# Side-chain replacements in a nanobody against integration host factor subunit alpha

The starting design is a 125-residue nanobody (VHH) modelled on a largely helical face of integration host factor subunit alpha. Every structure and outcome here comes from structure prediction, and no binding was measured.

Target sequence: MSEKTLTRMDLSEAVFREVGLSRNESAQLVETVLQHMSDALVRGETVKISSFGTFSVRDKTSRMGRNPKTGEEVPISPRRVLSFRPSHLMKDRVAERNAK

Starting design: QVQLVESGGGVVQPGRSLRLSCAASGSVSIILMMGWYRQAPGKQRELVASILPRDGGTNYADSVKGRFTISRDNSKNTMYLQMNSLKPEDTAVYYCYAIALRSGSTLDIELSKYWGQGTQVTVSS

Numbering is sequential along each chain and follows no antibody scheme. The binder's Y37, S50 and Y97 hydrogen-bond to target E25, while its L32, M33 and I99 gather around target L29. Further along that helix, binder L52 lies against target Q28 and T32, binder I30 meets target H36, and binder R54 forms a salt bridge with target D39. In CDR3, L107 and I109 make backbone hydrogen bonds with K48 on a target strand. This design is the first running best.

## Round 1

The variant with I to W at position 30 and N to G at position 59 is predicted to leave the binder far less able to bind the target. I30 in CDR1 rests against target H36, and N59 in CDR2 only grazes target N24, E25 and Q28. The variant has no reliable placement on the target. Added bulk or a looser backbone could be responsible, but the pairing hides which.

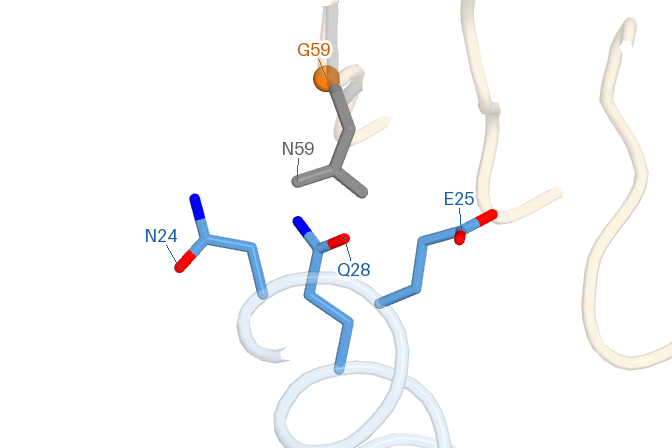
Close-up of N to G at position 59, superimposed on the earlier pose, with the old side chain gray, the new one orange and target N24, E25 and Q28 blue. The close-ups each come from a single predicted structure, whose polar contacts are dashed; the discussion ignores those that don't recur across predictions.

## Round 2

In the modelled complex, the variant with M to R at position 33 and G to Q at position 57 is predicted to bind far less favorably than the running best. M33 in CDR1 lies against target E25 and L29, while G57 in CDR2 brushes target Q28. The model cannot settle on a binding mode. Arginine may put charge too near the nonpolar L29, although the glutamine could also contribute.

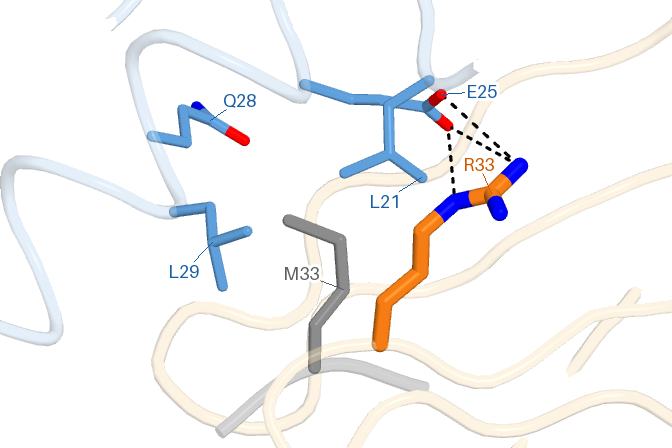
Close-up of M to R at position 33 with target L21, E25, Q28 and L29.

## Round 3

The predicted binding outcome for Y to R at position 97, relative to the running best, is a large loss. Y97, at the base of CDR3, contacts target L21 and hydrogen-bonds to target E25. Arginine could in principle pair with that glutamate, yet no dependable complex emerges. The site probably needs the shape and nonpolar ring of tyrosine along with its hydrogen bond.

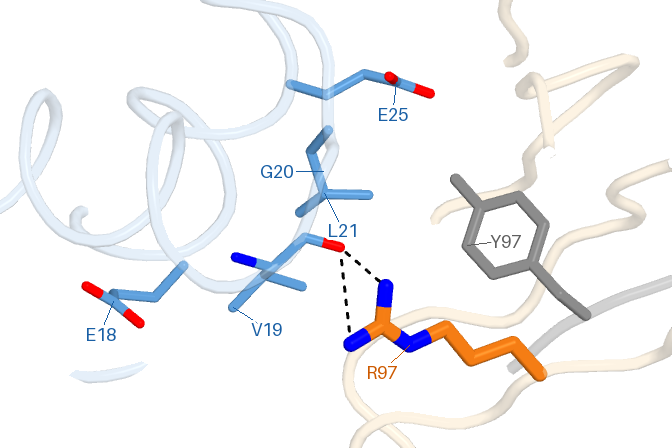
Close-up of Y to R at position 97 with target E18, V19, G20, L21 and E25.

## Round 4

Replacing K with F at position 113 improves predicted affinity for the target. In CDR3, the lysine's hydrogen bond to the backbone of target V19 gives way to nonpolar contact between phenylalanine and that valine. Covering a hydrophobic residue plausibly contributes more than a hydrogen bond that competes with water. In the framework, binder L47 shifts from target E25 to L21 and S22, and binder Y37 loses its hydrogen bond to target E25. This variant becomes the running best.

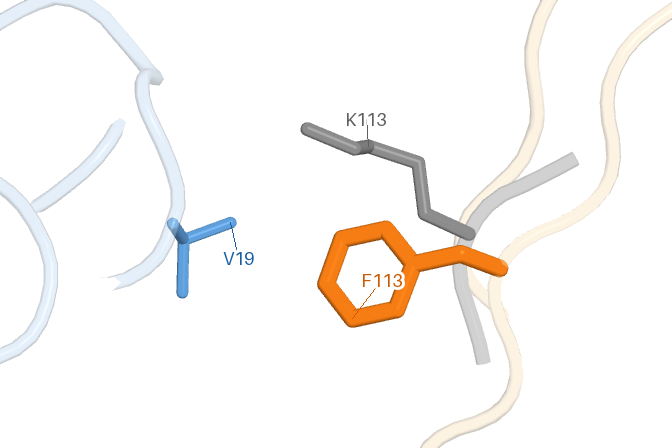
Close-up of K to F at position 113 with target V19.

## Round 5

The variant with T to P at position 106 and S to Y at position 112 is expected to leave the binder better able to bind the target. Both positions are in CDR3. Proline touches target T46 just as threonine does, and neither residue at 112 has a lasting contact with the target. The contacts therefore do not explain the gain, though proline may stiffen the loop beside the target strand. Both replacements enter the running best.

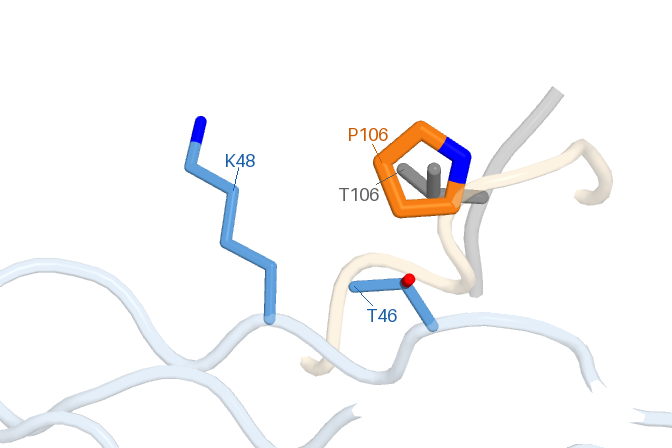
Close-up of T to P at position 106 with target T46 and K48.

## Round 6

The variant with I to W at position 99 is computed to bind far less favorably than the running best. I99 in CDR3 sits against target L21 and L29, and with tryptophan the binder's position becomes uncertain. Both side chains are hydrophobic, so the likely problem is that the indole ring is too large for the space by the two leucines.

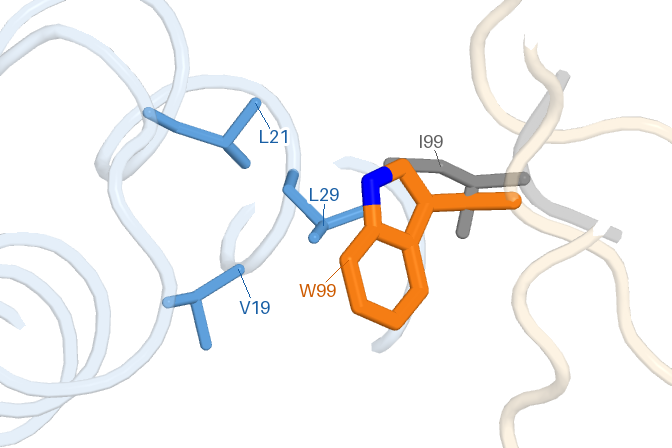
Close-up of I to W at position 99 with target V19, L21 and L29.

## Round 7

The computed binding outcome for L to T at position 32 with R to L at position 54 is a large loss. L32 in CDR1 spans target L29, T32 and H36. In the running best, R54 in CDR2 lies along target Q35 and H36, hydrogen-bonds to Q35 and forms the salt bridge with D39. No trustworthy complex is found. Threonine offers less nonpolar surface and leucine cannot make either polar interaction, so either replacement could account for the result.

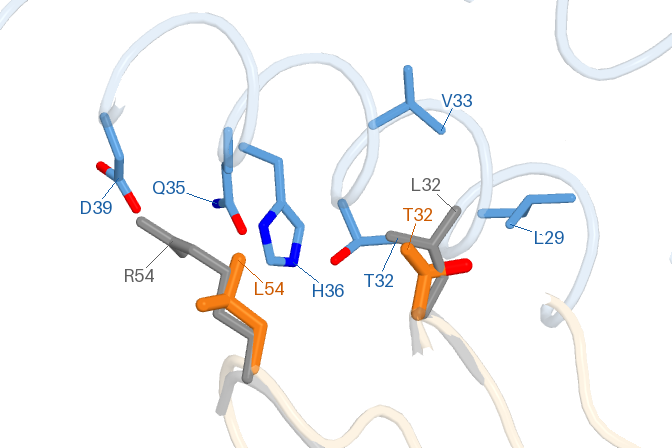
Close-up of L to T at position 32 and R to L at position 54, superimposed on the earlier pose, with target L29, T32, V33, Q35, H36 and D39.

## Round 8

Replacing D with N at position 55 and P with A at position 106 weakens predicted affinity. Position 55 in CDR2 has no persistent target contact in either form, and alanine still reaches target T46. Binder L107 gains contact with target M37, while binder L111 loses contact with target V33. This suggests that CDR3 shifts without the proline, but an effect of the lost charge at 55 cannot be excluded.

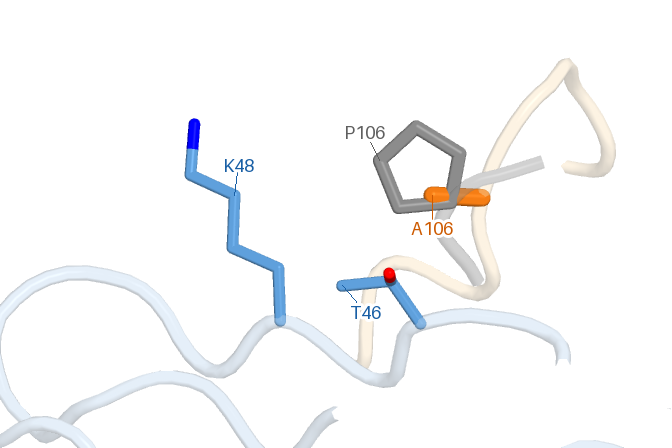
Close-up of P to A at position 106 with target T46 and K48.

## Round 9

The variant with P to N at position 106 is predicted to leave the binder less able to bind the target. Asparagine does not hold proline's contact with target T46, and binder L107 again picks up target M37. This single replacement shows that position 106 matters in its own right. Together with the threonine and alanine variants, it suggests that proline helps by both touching T46 and restraining the backbone.

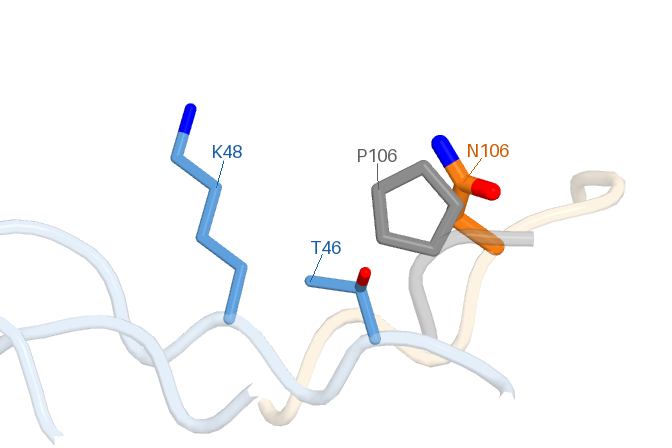
Close-up of P to N at position 106 with target T46 and K48.

## Round 10

In the modelled complex, the variant with I to S at position 30 and M to L at position 33 is expected to bind far less favorably than the running best. By this stage I30 only skims target H36, whereas M33 reaches target L21, E25 and L29. The variant cannot be placed with confidence. Branched leucine may fit poorly where flexible methionine fits well, although the serine could also disturb CDR1.

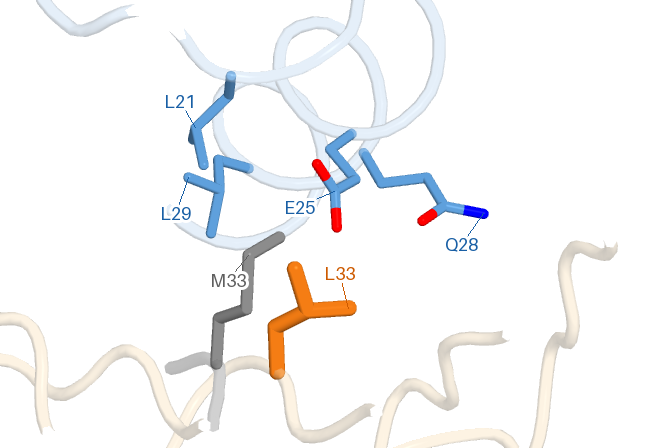
Close-up of M to L at position 33 with target L21, E25, Q28 and L29.

## Round 11

The modelled binding outcome for L to I at position 52 with F to H at position 113 is a large loss. L52 in CDR2 contacts target Q28 and T32, and F113 covers target V19. The variant has no well-defined bound arrangement. The more polar histidine may be a poor partner for valine, but the altered shape at 52 is not tested separately.

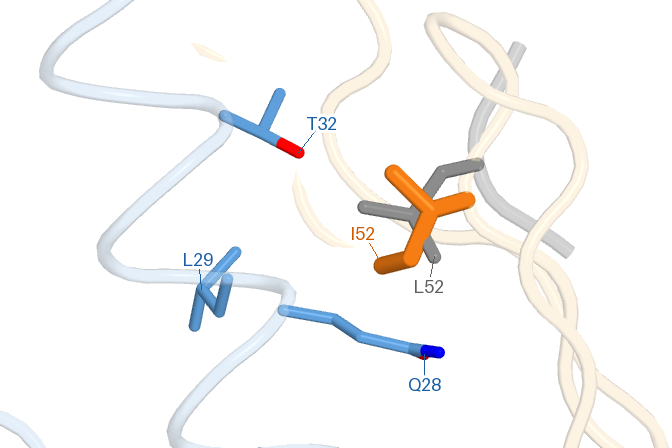
Close-up of L to I at position 52 with target Q28, L29 and T32.

## Round 12

Replacing L with V at position 52 and G with L at position 57 improves predicted affinity. Valine keeps the contacts with target Q28 and T32, and leucine lies against Q28, which glycine scarcely reaches. Binder Y37 also gains side-chain packing with target E25. The smaller residue at 52 may make room for the larger one at 57, so the credit belongs to the pair. Both are carried into the running best.

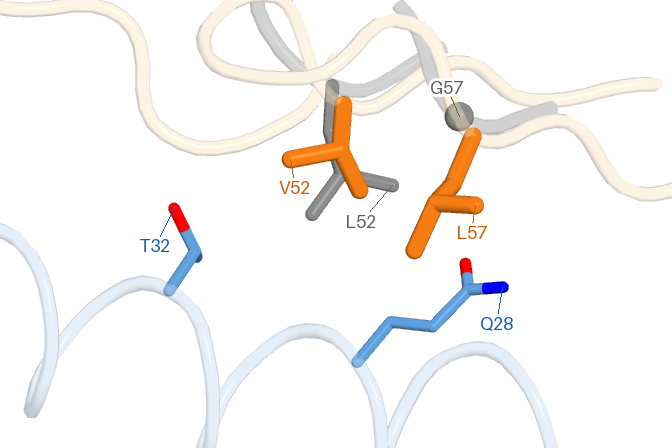
Close-up of L to V at position 52 and G to L at position 57 with target Q28 and T32.

## Round 13

The variant with S to V at position 50 and I to Y at position 99 is expected to leave the binder far less able to bind the target. S50 in CDR2 sits against target E25, and I99 against target L21 and L29. The model gives no convincing complex. Tyrosine may crowd the leucines, as proposed for tryptophan, while valine puts a nonpolar group beside a carboxylate.

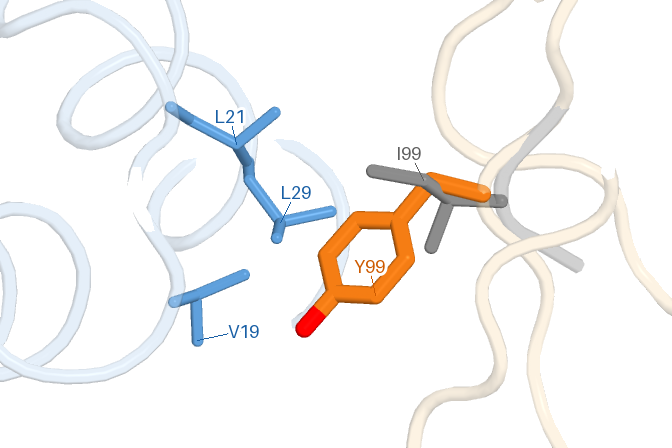
Close-up of I to Y at position 99, superimposed on the earlier pose, with target V19, L21 and L29.

## Round 14

The variant with L to F at position 57 and Y to A at position 97 is computed to bind far less favorably than the running best. L57 contacts target Q28 and Y97 hydrogen-bonds to target E25, but the variant's placement is unresolved. Alanine removes both the ring and the hydroxyl at a position already shown to be sensitive. That may be sufficient, leaving the effect of phenylalanine unknown.

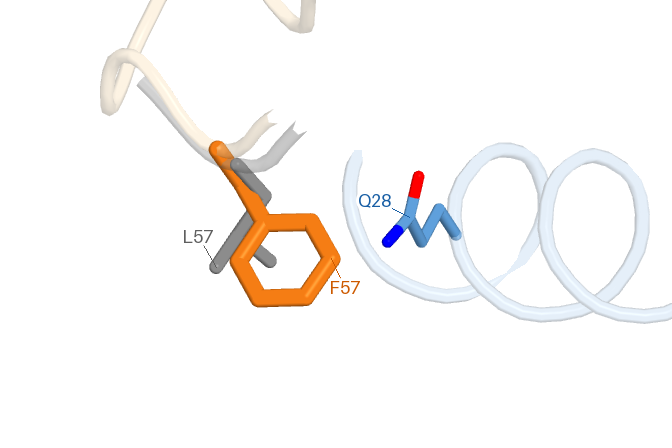
Close-up of L to F at position 57, superimposed on the earlier pose, with target Q28.

## Round 15

The predicted binding outcome for M to F at position 33 with A to T at position 100 is a loss. Phenylalanine retains methionine's contacts with target E25 and L29 but not Q28, and position 100 in CDR3 makes no consistent contact either way. Binder Y37 and Y97 both lose their hydrogen bonds to target E25, which instead gains a hydrogen bond from binder S50 and a contact with binder N59. The rigid ring may displace the glutamate from its tyrosine partners, though the threonine's share is unknown.

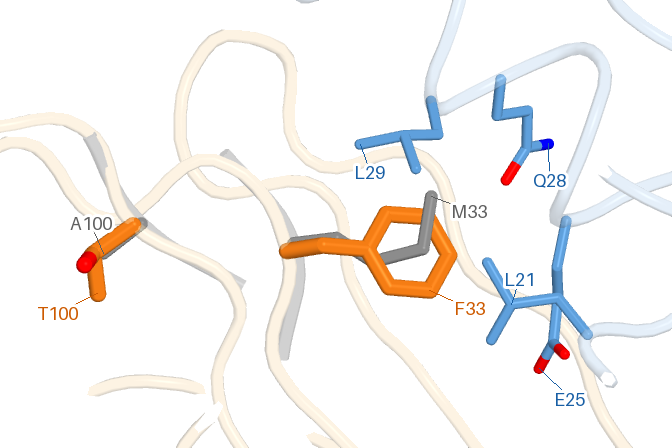
Close-up of M to F at position 33 and A to T at position 100 with target L21, E25, Q28 and L29.

## Round 16

Replacing Y with A at position 97 and I with Y at position 99 greatly weakens predicted affinity. The change removes one hydrogen-bond donor to target E25 and enlarges the side chain facing target L21 and L29. No reliable binding mode results, so a tyrosine two positions along does not appear to substitute for Y97.

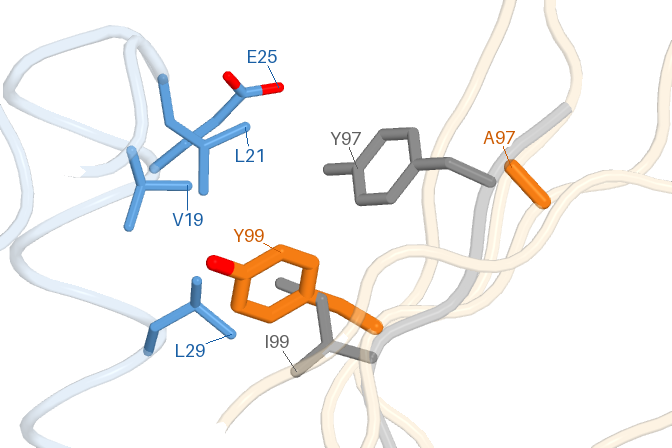
Close-up of Y to A at position 97 and I to Y at position 99 with target V19, L21, E25 and L29.

## Round 17

The variant with I to V at position 30 and N to L at position 59 is predicted to leave the binder less able to bind the target. Valine, like isoleucine, only brushes target H36. In the running best N59 hydrogen-bonds to target Q28, whereas leucine leans on target N24 and E25. Binder S50 loses contact with target E25 and binder V52 with target T32, while binder L107 gains target H36. Trading a hydrogen bond for nonpolar bulk on a polar surface is the likelier cause, though it is not isolated.

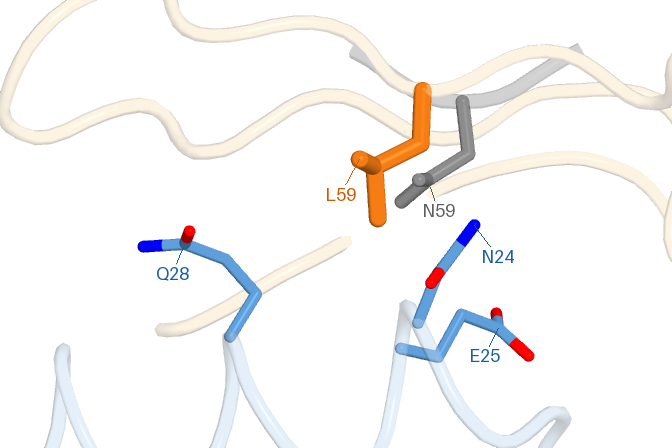
Close-up of N to L at position 59 with target N24, E25 and Q28.

## Round 18

In the modelled complex, the variant with L to S at position 107 is predicted to bind less favorably than the running best. L107 rests on target A40 and makes backbone hydrogen bonds with target T46 and K48, while serine keeps only a faint contact with K48. Binder P106, I109 and L111 also lose contact with target T46, I49 and L29, respectively. The leucine side chain probably anchors this stretch of CDR3 so that its backbone can pair with the target.

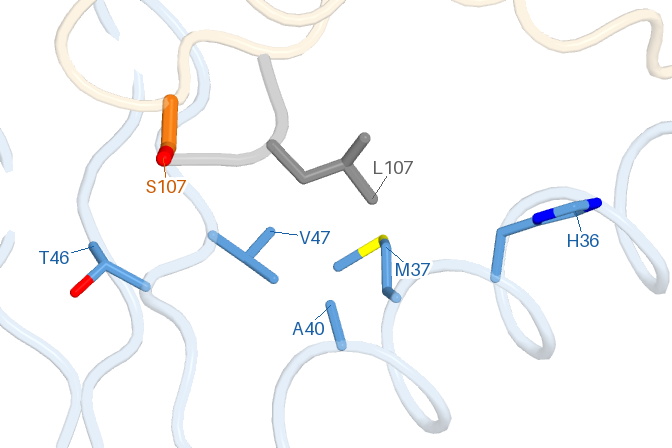
Close-up of L to S at position 107 with target H36, M37, A40, T46 and V47.

## The final design

The best design overall is the one from round 12. It carries V52, L57, P106, Y112 and F113, has a confidently modelled interface, and is predicted to bind far better than the starting design.

Final sequence: QVQLVESGGGVVQPGRSLRLSCAASGSVSIILMMGWYRQAPGKQRELVASIVPRDGLTNYADSVKGRFTISRDNSKNTMYLQMNSLKPEDTAVYYCYAIALRSGSPLDIELYFYWGQGTQVTVSS

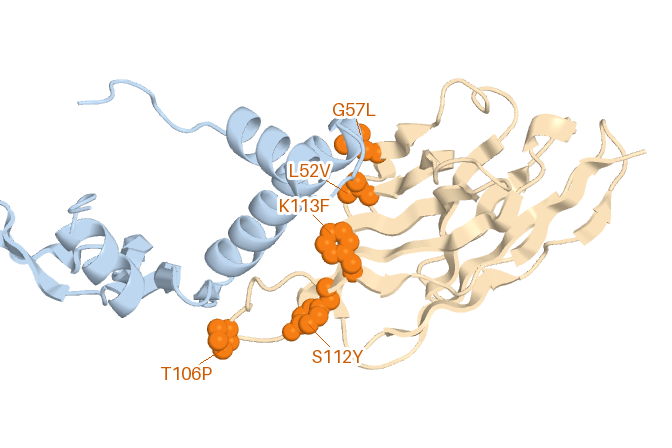
The whole final complex, with the target pale blue, the binder pale orange and the side chains that differ from the start as orange spheres.

## What the target wants from a binder

The predictions favor a close nonpolar fit around target L21 and L29, supplied by binder L32, M33 and I99, next to hydrogen bonds from binder Y37 and Y97 to target E25. Target V19 is better served by phenylalanine than by lysine at binder position 113. Around target Q28, the favored combination is V52 and L57 for packing, with N59 as a polar partner. Binder R54 supplies the charge for target D39, although its contribution is never isolated.

Along the target strand, the predictions favor proline at binder position 106 and a hydrophobic anchor at 107. The backbones of binder L107 and I109 pair with target K48, while the side chains of binder I109 and L111 cover target M37, V47, I49, L29 and V33.

The clearest replacements to avoid, each tested alone, are arginine at binder position 97, tryptophan at 99, asparagine at 106 and serine at 107. Paired replacements also argue, less firmly, against alanine at 97, tyrosine at 99, and exchanging M33 for arginine, leucine or phenylalanine. Overall, the predictions favor preserving the side chains around target E25 and L29 and adding nonpolar contact at the edges of that patch.